Designing a minibinder against Sgf29

The target is the C-terminal domain of the SAGA complex subunit Sgf29 from Schizosaccharomyces pombe.

Target sequence: NTVTFTPGMSVAFKLPYTRHNEGGDWIQCIIIKVTGEGAKQRFEVQDPEPDDDGNAGQIYKTTANHLIQIPAKGTPLPPISPKTNVLARYPETTTFYRAEVIRTLPDGSCKLRFEGEEEVGKETVVERHLVLEYNG

Starting binder sequence: NEQAERAIERLRRLLTLFLQAILRLRRAGSGERQEIRQELNQLIQKIQQLEQQYQQQGQPHEQIDELFRRGAELIEWFRRLAERLEQEEQQ

The predicted pose of the binder on its target:
């Protein structure tokens, strides 16, 4: 395992599917608890932002296969080839969503197109550490 | 200044909820879409209400302006998606 998940780490967390085929999106969370060892590890993650009423964000129990580490800003990261499918944080939100990389800009950020935004022809710039390579 | 920070946090939360609802609408079957469209319309009302309050204050704030601009872009995405889905439902 190349990633060790620890409390305080920022992760993209895959929301569980619910009825009406909801879920499958990734939201930014913070790991607040780790229990168990190795493949038996379990995690509690929390949406760090309060809800609309000011209450603490929801806590989810999950496993490593529903988590992707969000690198710290400034982490050296390899560029991503054009036409690669990724998960990227939509600007001004905490949601990671599927996108296609168009190109890497001179400052290292990615110009990409989020899935579904083709209907409006939009290209969006996202900082490299908020663009996650995804195997699935 | 503290008031601006609270507005920024509330707007970012609303934009996140709006985006999440758009994504749910894209995946939904026809029987589920009306409830999600109602949720999106309610979020639009909340965003528009905050924008009216902000404009009445008369104190421009660069980050708040950017958040409302992003909101307008998400609202446009929703409108285009809703038009396409309604055409499919009429077929």
């Amino acid at each position: 395992n190349t990633v060790t998940f620890t409390p305080g780490m920022s992760v993209a967390f895959k929301l569980p599917y619910t009825r009406h085929n909801e879920g499958g999106d990734w939201i930014q969370c913070i790991i607040i608890k780790v229990t168990g060892e190795g493949a038996k590890q379990r995690f509690e993650v929390q949406d760090p932002e309060p809800d609309d009423d000011g209450n603490a964000g929801q806590i989810y129990k999950t496993t490593a296969n529903h988590l992707i580490q969000i690198p710290a800003k400034g982490t050296p990261l390899p560029p991503i080839s054009p036409k690669t499918n990724v998960l990227a944080r939509y600007p001004e939100t905490t949601t990671f969503y599927r996108a296609e990389v168009i190109r890497t800009l001179p400052d290292g950020s990615c110009k990409l197109r989020f899935e579904g935004e083709e209907e409006v022809g939009k290209e969006t710039v996202v900082e490299r550490h908020l663009v996650l390579e995804y195997n699935g | 200044n503290e008031q601006a920070e609270r507005a920024i946090e509330r707007l970012r939360r609303l934009l996140t909820l709006f985006l999440q609802a758009i994504l749910r609408l894209r995946r939904a079957g026809s029987g589920e879409r009306q409830e999600i469209r109602q949720e999106l319309n309610q979020l639009i009302q909340k965003i528009q209400q905050l924008e009216q309050q902000y404009q009445q204050q008369g104190q421009p704030h660069e980050q708040i302006d950017e958040l409302f601009r992003r909101g307008a872009e998400l609202i446009e995405w929703f409108r285009r998606l809703a038009e396409r889905l309604e055409q499919e439902e009429q077929q």

All structures and binding outcomes here are computed predictions, not measurements.

1. Problem: On binder helix 1, Glu9 has no steady partner and Arg10 forms a salt bridge with target Asp52. Say we introduce E9R and R10K. Gain, loss, or no real change against the parent, meaning the best design so far?

Solution: No real change is predicted, so the starting design remains the parent. Arg9 grazes target Glu49, and Lys10 rests against Asp52 without the salt bridge, which therefore seems dispensable.

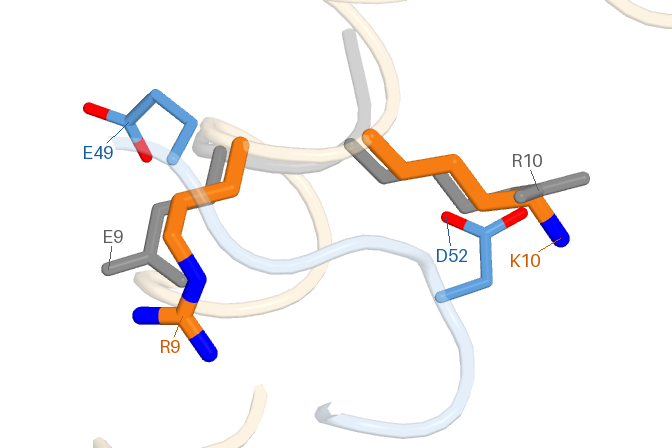
E9R and R10K near target Glu49 and Asp52, with old side chains gray, new ones orange and target residues blue. Each close-up shows one of several predicted models, with close polar atoms joined by dashes; a bond that most other predictions lack is treated as absent in the text.

2. Problem: Binder Leu23 lies against target Asp25 and Tyr97, Glu32 touches target His20, and loop residue Ala28 is free. On helix 3, Trp77 covers target Gly116 and Glu117, hydrogen-bonding to the Gly116 backbone. Do L23F, A28G, E32A and W77R affect binding?

Solution: They seem to: predicted binding weakens greatly, and the parent stays. The binder shifts, with Phe23 on target Tyr90 and Tyr97 and Arg77 bridging to target Glu117 and Glu118. These charge pairs may be a poor substitute for tryptophan's broad ring.

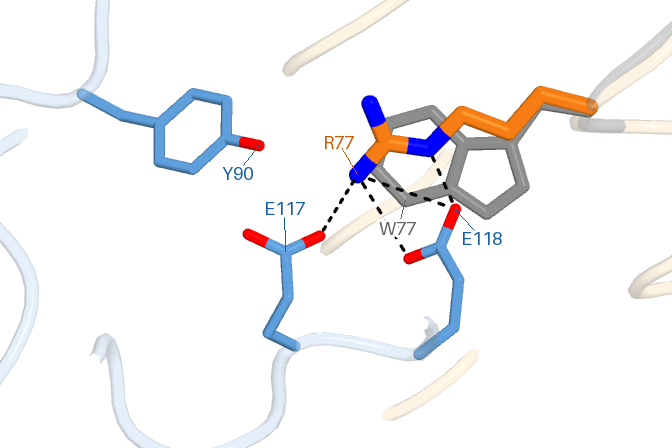
W77R near target Tyr90, Glu117 and Glu118, with the old binder overlaid on the new pose.

3. Problem: Binder Arg12 and Arg27 form salt bridges with target Glu92 and Asp25, while Gln20 and Arg26 hydrogen-bond to target Thr95 and Tyr97. Any binding penalty from R12K, Q20N, R26Y and R27Q?

Solution: Yes, a large predicted penalty, and the set is dropped. No reliable pose emerges. Disturbing so many polar contacts on helix 1 may be the cause.

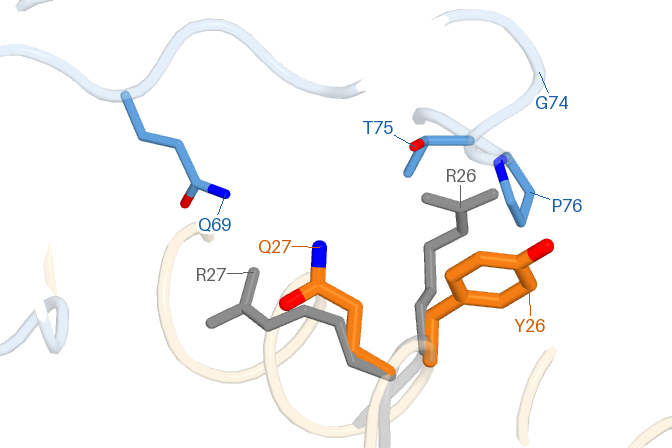
R26Y and R27Q near target Gln69, Gly74, Thr75 and Pro76, with the old binder overlaid on the new pose.

4. Problem: Binder Thr16 hydrogen-bonds to the backbone of target Thr94, and Leu19 nestles against target Tyr90, Thr93 and Thr95. Leu15 grazes target Glu92 and Thr93, and Glu32 meets target His20. How do L15I, T16F, L19A and E32A look for binding?

Solution: Poor; predicted binding deteriorates sharply, and the parent stays. In a shifted pose, Phe16 touches target Glu49, Thr93 and Thr94 without the hydrogen bond, and Ala19 hardly reaches the surface. Both losses plausibly contribute.

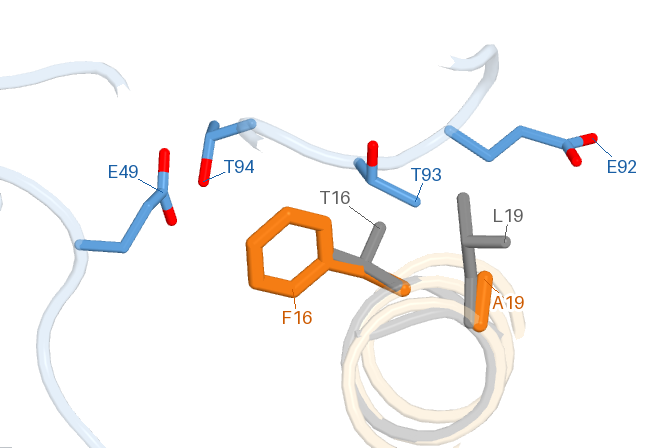
T16F and L19A near target Glu49, Glu92, Thr93 and Thr94, with the old binder overlaid on the new pose.

5. Problem: Binder Arg10, Leu23 and Trp77 contact target Asp52, Tyr97 and Gly116 respectively, while Ser30 on helix 2 is free. Say we engineer in R10K, L23Y, S30R and W77F. Gain, loss, or no real change?

Solution: A large predicted loss, so none is kept. The binder's placement is uncertain, but phenylalanine lacks the ring NH that tryptophan offers the target backbone, which may matter.

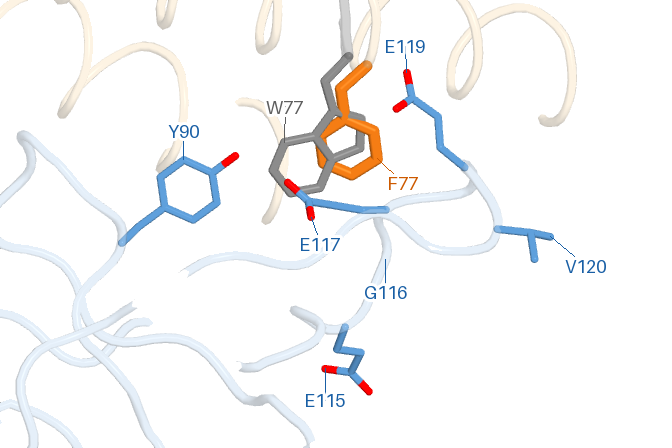
W77F near target Tyr90, Gly116, Glu117 and Val120.

6. Problem: Binder Leu23 sits on target Asp25 and Tyr97, and Arg27, a turn along, pairs with the same aspartate. Do L23H and R27Y affect binding?

Solution: They seem to: modelled binding weakens greatly, and the parent stands. There is no dependable pose to inspect. Losing a charge pair while making its neighbor more polar could loosen this end of helix 1.

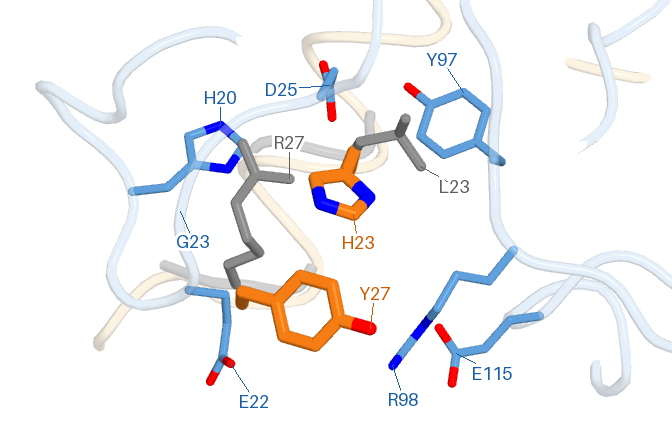
L23H and R27Y near target His20, Asp25, Tyr97 and Glu115.

7. Problem: Binder Thr16 bonds to the backbone of target Thr94, Leu23 and Arg26 both meet target Tyr97, and Leu67 on helix 3 touches target Glu92. Any binding penalty from T16S, L23Y, R26G and L67M?

Solution: None is predicted, and no bonus either, so the parent stays. Ser16 keeps the backbone bond and adds another to Thr94 itself. Met67 still touches Glu92. Tyr23 lies on Tyr97 and bonds to the backbone of target Glu115, perhaps offsetting the contacts Gly26 gives up.

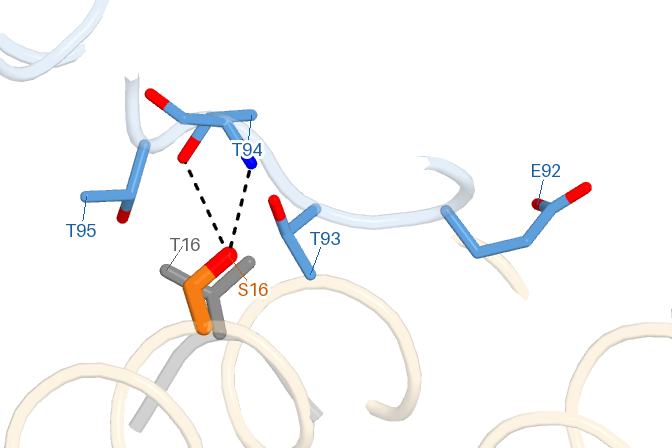
T16S near target Glu92, Thr93, Thr94 and Thr95.

8. Problem: Binder Arg12 pairs with target Glu92, and Thr16 fits against target Thr93 and Thr94. How do R12H and T16K look for binding?

Solution: Poor; predicted binding falls steeply, with no trustworthy pose, and both are discarded. Histidine is shorter than arginine and mostly uncharged, while lysine may be too long for a site so near the target backbone.

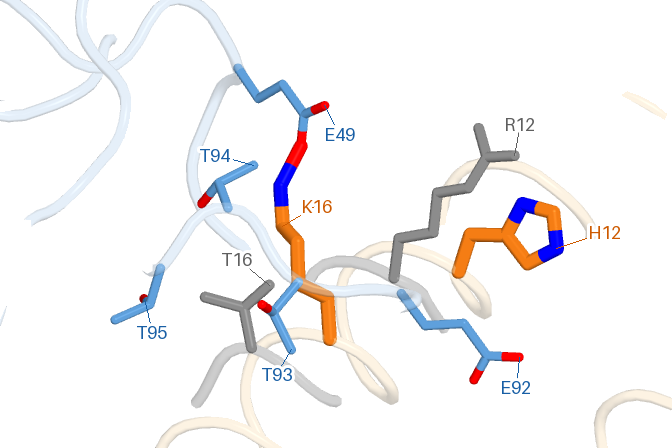
R12H and T16K near target Glu49, Glu92, Thr93 and Thr94.

9. Problem: Binder Thr16 rests on target Thr93, and Leu23 on target Asp25 and Tyr97. Say we introduce T16Y and L23F. Gain, loss, or no real change?

Solution: A large computed loss, leaving the pose unresolved and the parent in place. Since step 7 accommodates a ring at binder position 23, crowding at 16 is the likelier cause, though neither mutation is tested alone.

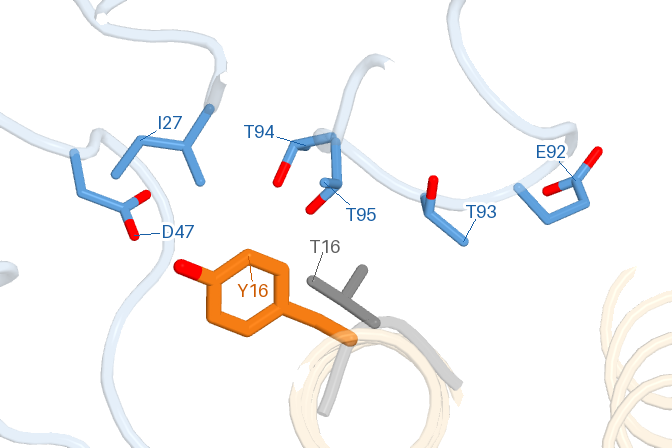
T16Y near target Ile27, Asp47, Thr93 and Thr94.

10. Problem: Binder Arg10 pairs with target Asp52, and Thr16 bonds to the backbone of target Thr94. Do R10N and T16A affect binding?

Solution: They seem to: predicted binding weakens greatly, no pose is secure, and the parent stays. Alanine is small but lacks the hydroxyl that threonine and serine share, suggesting that size alone is not enough. The charge lost at binder position 10 may also count.

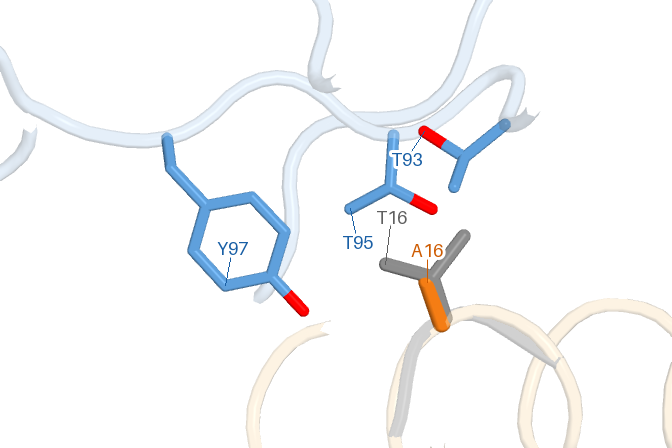
T16A near target Thr93, Thr95 and Tyr97, with the old binder overlaid on the new pose.

11. Problem: Binder Thr16 and Leu19 together cover target Tyr90 and Thr93 through Thr95. Any binding penalty from T16R and L19A?

Solution: Yes, a heavy predicted one, and the pair is dropped. The binder cannot be placed reliably. Arginine may crowd the threonine-rich patch while alanine leaves a gap beside it.

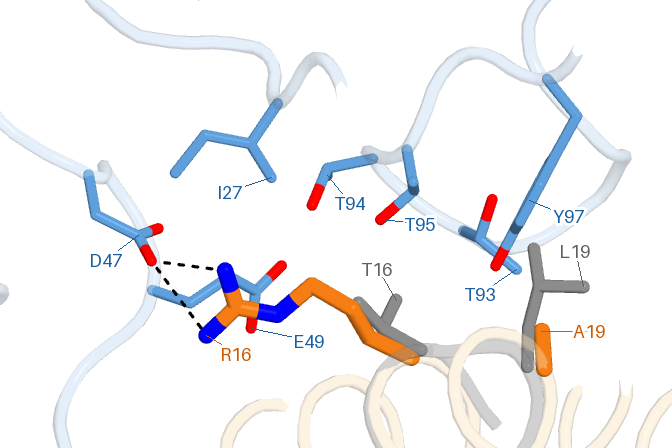
T16R and L19A near target Glu49, Thr93, Thr94, Thr95 and Tyr97.

12. Problem: Binder Leu19 and Gln20 both contact target Thr95, Trp77 covers target Gly116 and Glu117, and Arg80 leans on target Val120. How do L19V, Q20D, W77Q and R80Q look for binding?

Solution: Poor; modelled binding deteriorates badly, without a credible pose, and the parent stands. Smaller side chains probably thin the packing on both helices, and the added negative charge may clash with this acidic surface.

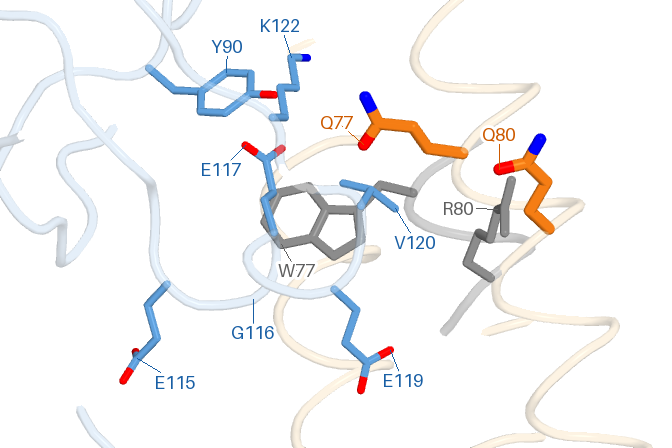
W77Q and R80Q near target Tyr90, Gly116, Glu117 and Val120.

13. Problem: Binder Lys46 on helix 2 and Gln87 on helix 3 have no lasting target contacts. Say we engineer in K46R and Q87E. Gain, loss, or no real change?

Solution: No real change is predicted, and neither is kept. Arg46 gains a salt bridge with target Asp52, while Glu87 stays free. A peripheral charge pair may add little because water competes for both partners.

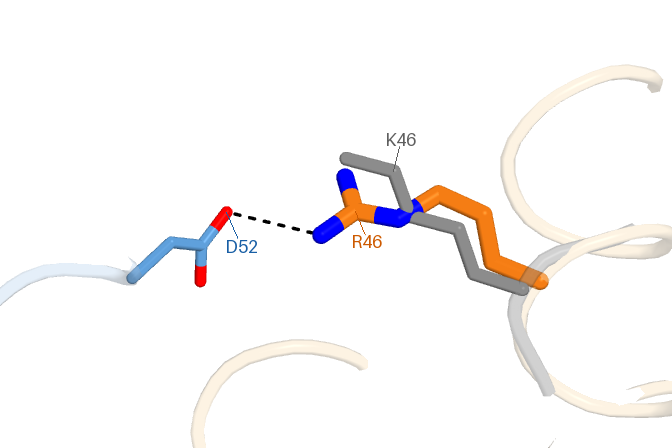
K46R near target Asp52.

14. Problem: Binder Arg10 pairs with target Asp52, while Glu9, loop residue Gly29 and Glu66 on helix 3 lack steady partners. Do E9R, R10K, G29P and E66R affect binding?

Solution: They seem to: predicted binding improves slightly, and this becomes the parent. Pro29 meets target His20, Arg66 pairs with target Glu92, and binder Arg12 switches from Glu92 to target Glu49. Arg9 and Lys10 behave much as in step 1, where they are neutral, so the gain probably involves G29P, E66R or both. Proline may stiffen the loop, and arginine suits the acidic surroundings.

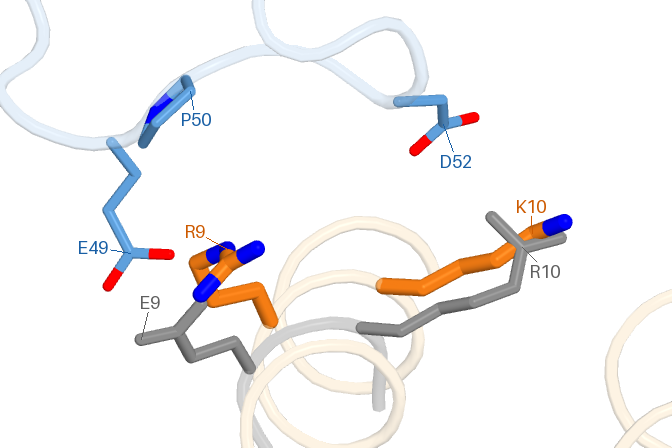
E9R and R10K near target Glu49, Pro50 and Asp52.

15. Problem: In this parent, Leu23 rests on target Tyr97, while Glu32 pairs with target Arg19 and hydrogen-bonds to target His20. Any binding penalty from L23I and E32A?

Solution: None; the prediction is a bonus, and both carry forward. Ile23 keeps the Tyr97 contact, Ala32 only brushes His20, and binder Pro29 loses its hold there. These contacts do not explain the gain.

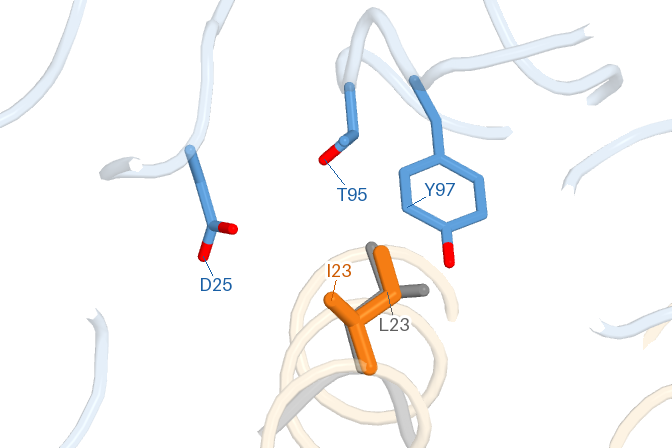
L23I near target Asp25, Thr95 and Tyr97.

16. Problem: Binder Leu19 sits on target Tyr90, Thr93 and Thr95, and Trp77 on target Gly116 and Glu117. Leu15 skims target Glu92 and Thr93, and Gln42 on helix 2 is free. How do L15I, L19P, Q42R and W77R look for binding?

Solution: Poor; predicted binding drops sharply, the pose is uncertain, and the parent stays. Proline probably distorts helix 1 just as helix 3 loses its tryptophan.

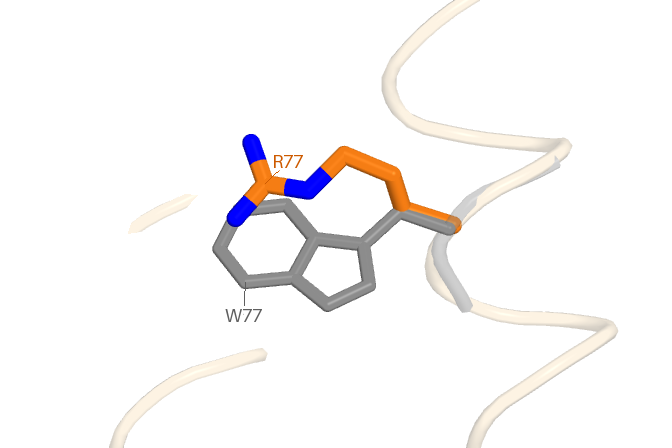
W77R with the old binder overlaid on the new pose and no target residue near enough to draw.

17. Problem: Binder Arg13 contacts target Asp51 and Asp52, and Arg26 target Glu115 and Gly116, each forming a salt bridge. Ala32 brushes target His20, and Arg80 leans on target Val120. Say we introduce R13H, R26I, A32S and R80N. Gain, loss, or no real change?

Solution: A predicted loss, so the parent stands. His13 and Ser32 have no steady partners, and Ile26 and Asn80 make only glancing contact. Removing three arginines likely costs both reach and charge attraction.

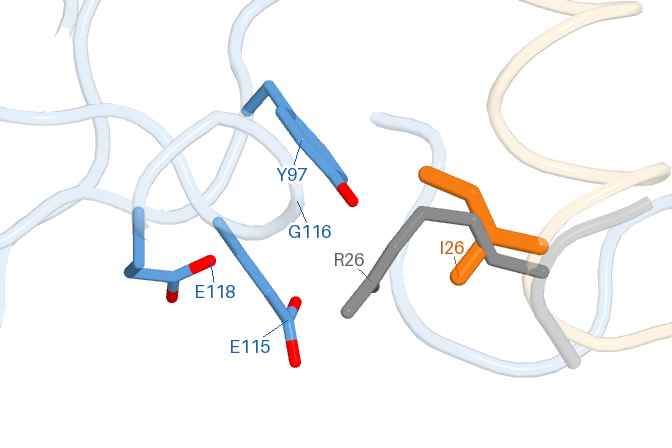
R26I near target Tyr97, Glu115, Gly116 and Glu118.

18. Problem: Binder Ile23 touches target Tyr97, Leu67 touches target Glu92, Ala32 brushes target His20, and Ser30 is free. Do I23L, S30E, A32E and L67M affect binding?

Solution: They seem to: predicted binding improves, and all four are kept. Leu23 and Met67 retain the same partners, and neither glutamate engages the target steadily, so the contacts offer no clear reason. Because this reverses both mutations of step 15, neither of those looks generally preferable.

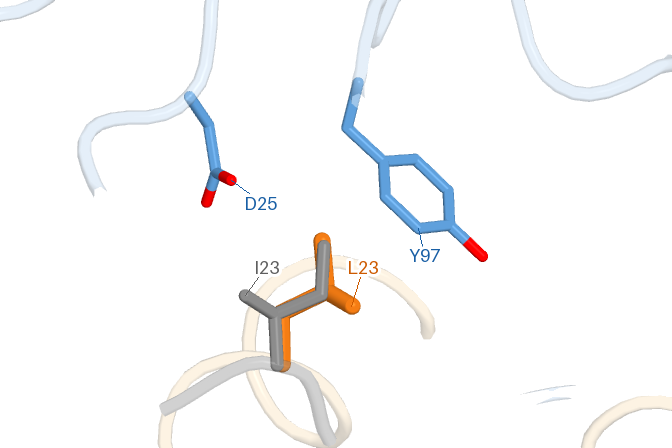
I23L near target Asp25 and Tyr97.

The best design is that of step 18, predicted to bind far better than the start and modelled with a confident interface. It carries E9R, R10K, G29P, S30E, E66R and L67M.

Final binder sequence: NEQAERAIRKLRRLLTLFLQAILRLRRAPEGERQEIRQELNQLIQKIQQLEQQYQQQGQPHEQIDRMFRRGAELIEWFRRLAERLEQEEQQ

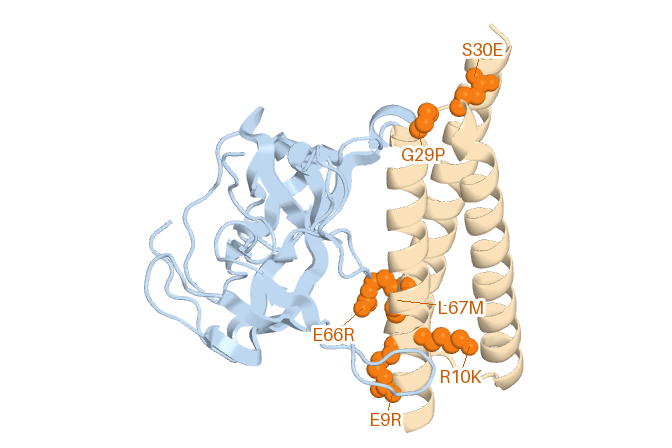
The final complex, with the target pale blue, the binder pale orange and side chains that differ from the start as orange spheres.

What does this target want from a binder? The mutations come in groups, so preferences at single positions are inferences. On binder helix 1, the predictions favor a small hydroxyl side chain at 16 for the backbone of target Thr94, leucine at 19 against target Tyr90, Thr93 and Thr95, and glutamine at 20 to hydrogen-bond with Thr95. Leucine or isoleucine at 23 suits target Tyr97. On helix 3, they favor tryptophan at 77 over target Gly116 and Glu117, with leucine or methionine at 67. Binder Leu74 on target Tyr90 and Glu73 beside target Lys122 are never varied.

Around this core, the predictions favor arginines facing the target's acidic residues: binder Arg12 with Glu49, Arg13 with Asp51, Arg26 with Glu115, Arg27 with Asp25, Arg66 with Glu92 and Arg84 with Glu119. An extra salt bridge does not guarantee a gain, however. The predictions argue against bulky residues or alanine at binder position 16, smaller residues or proline at 19, replacing Trp77, and removing several interface arginines together.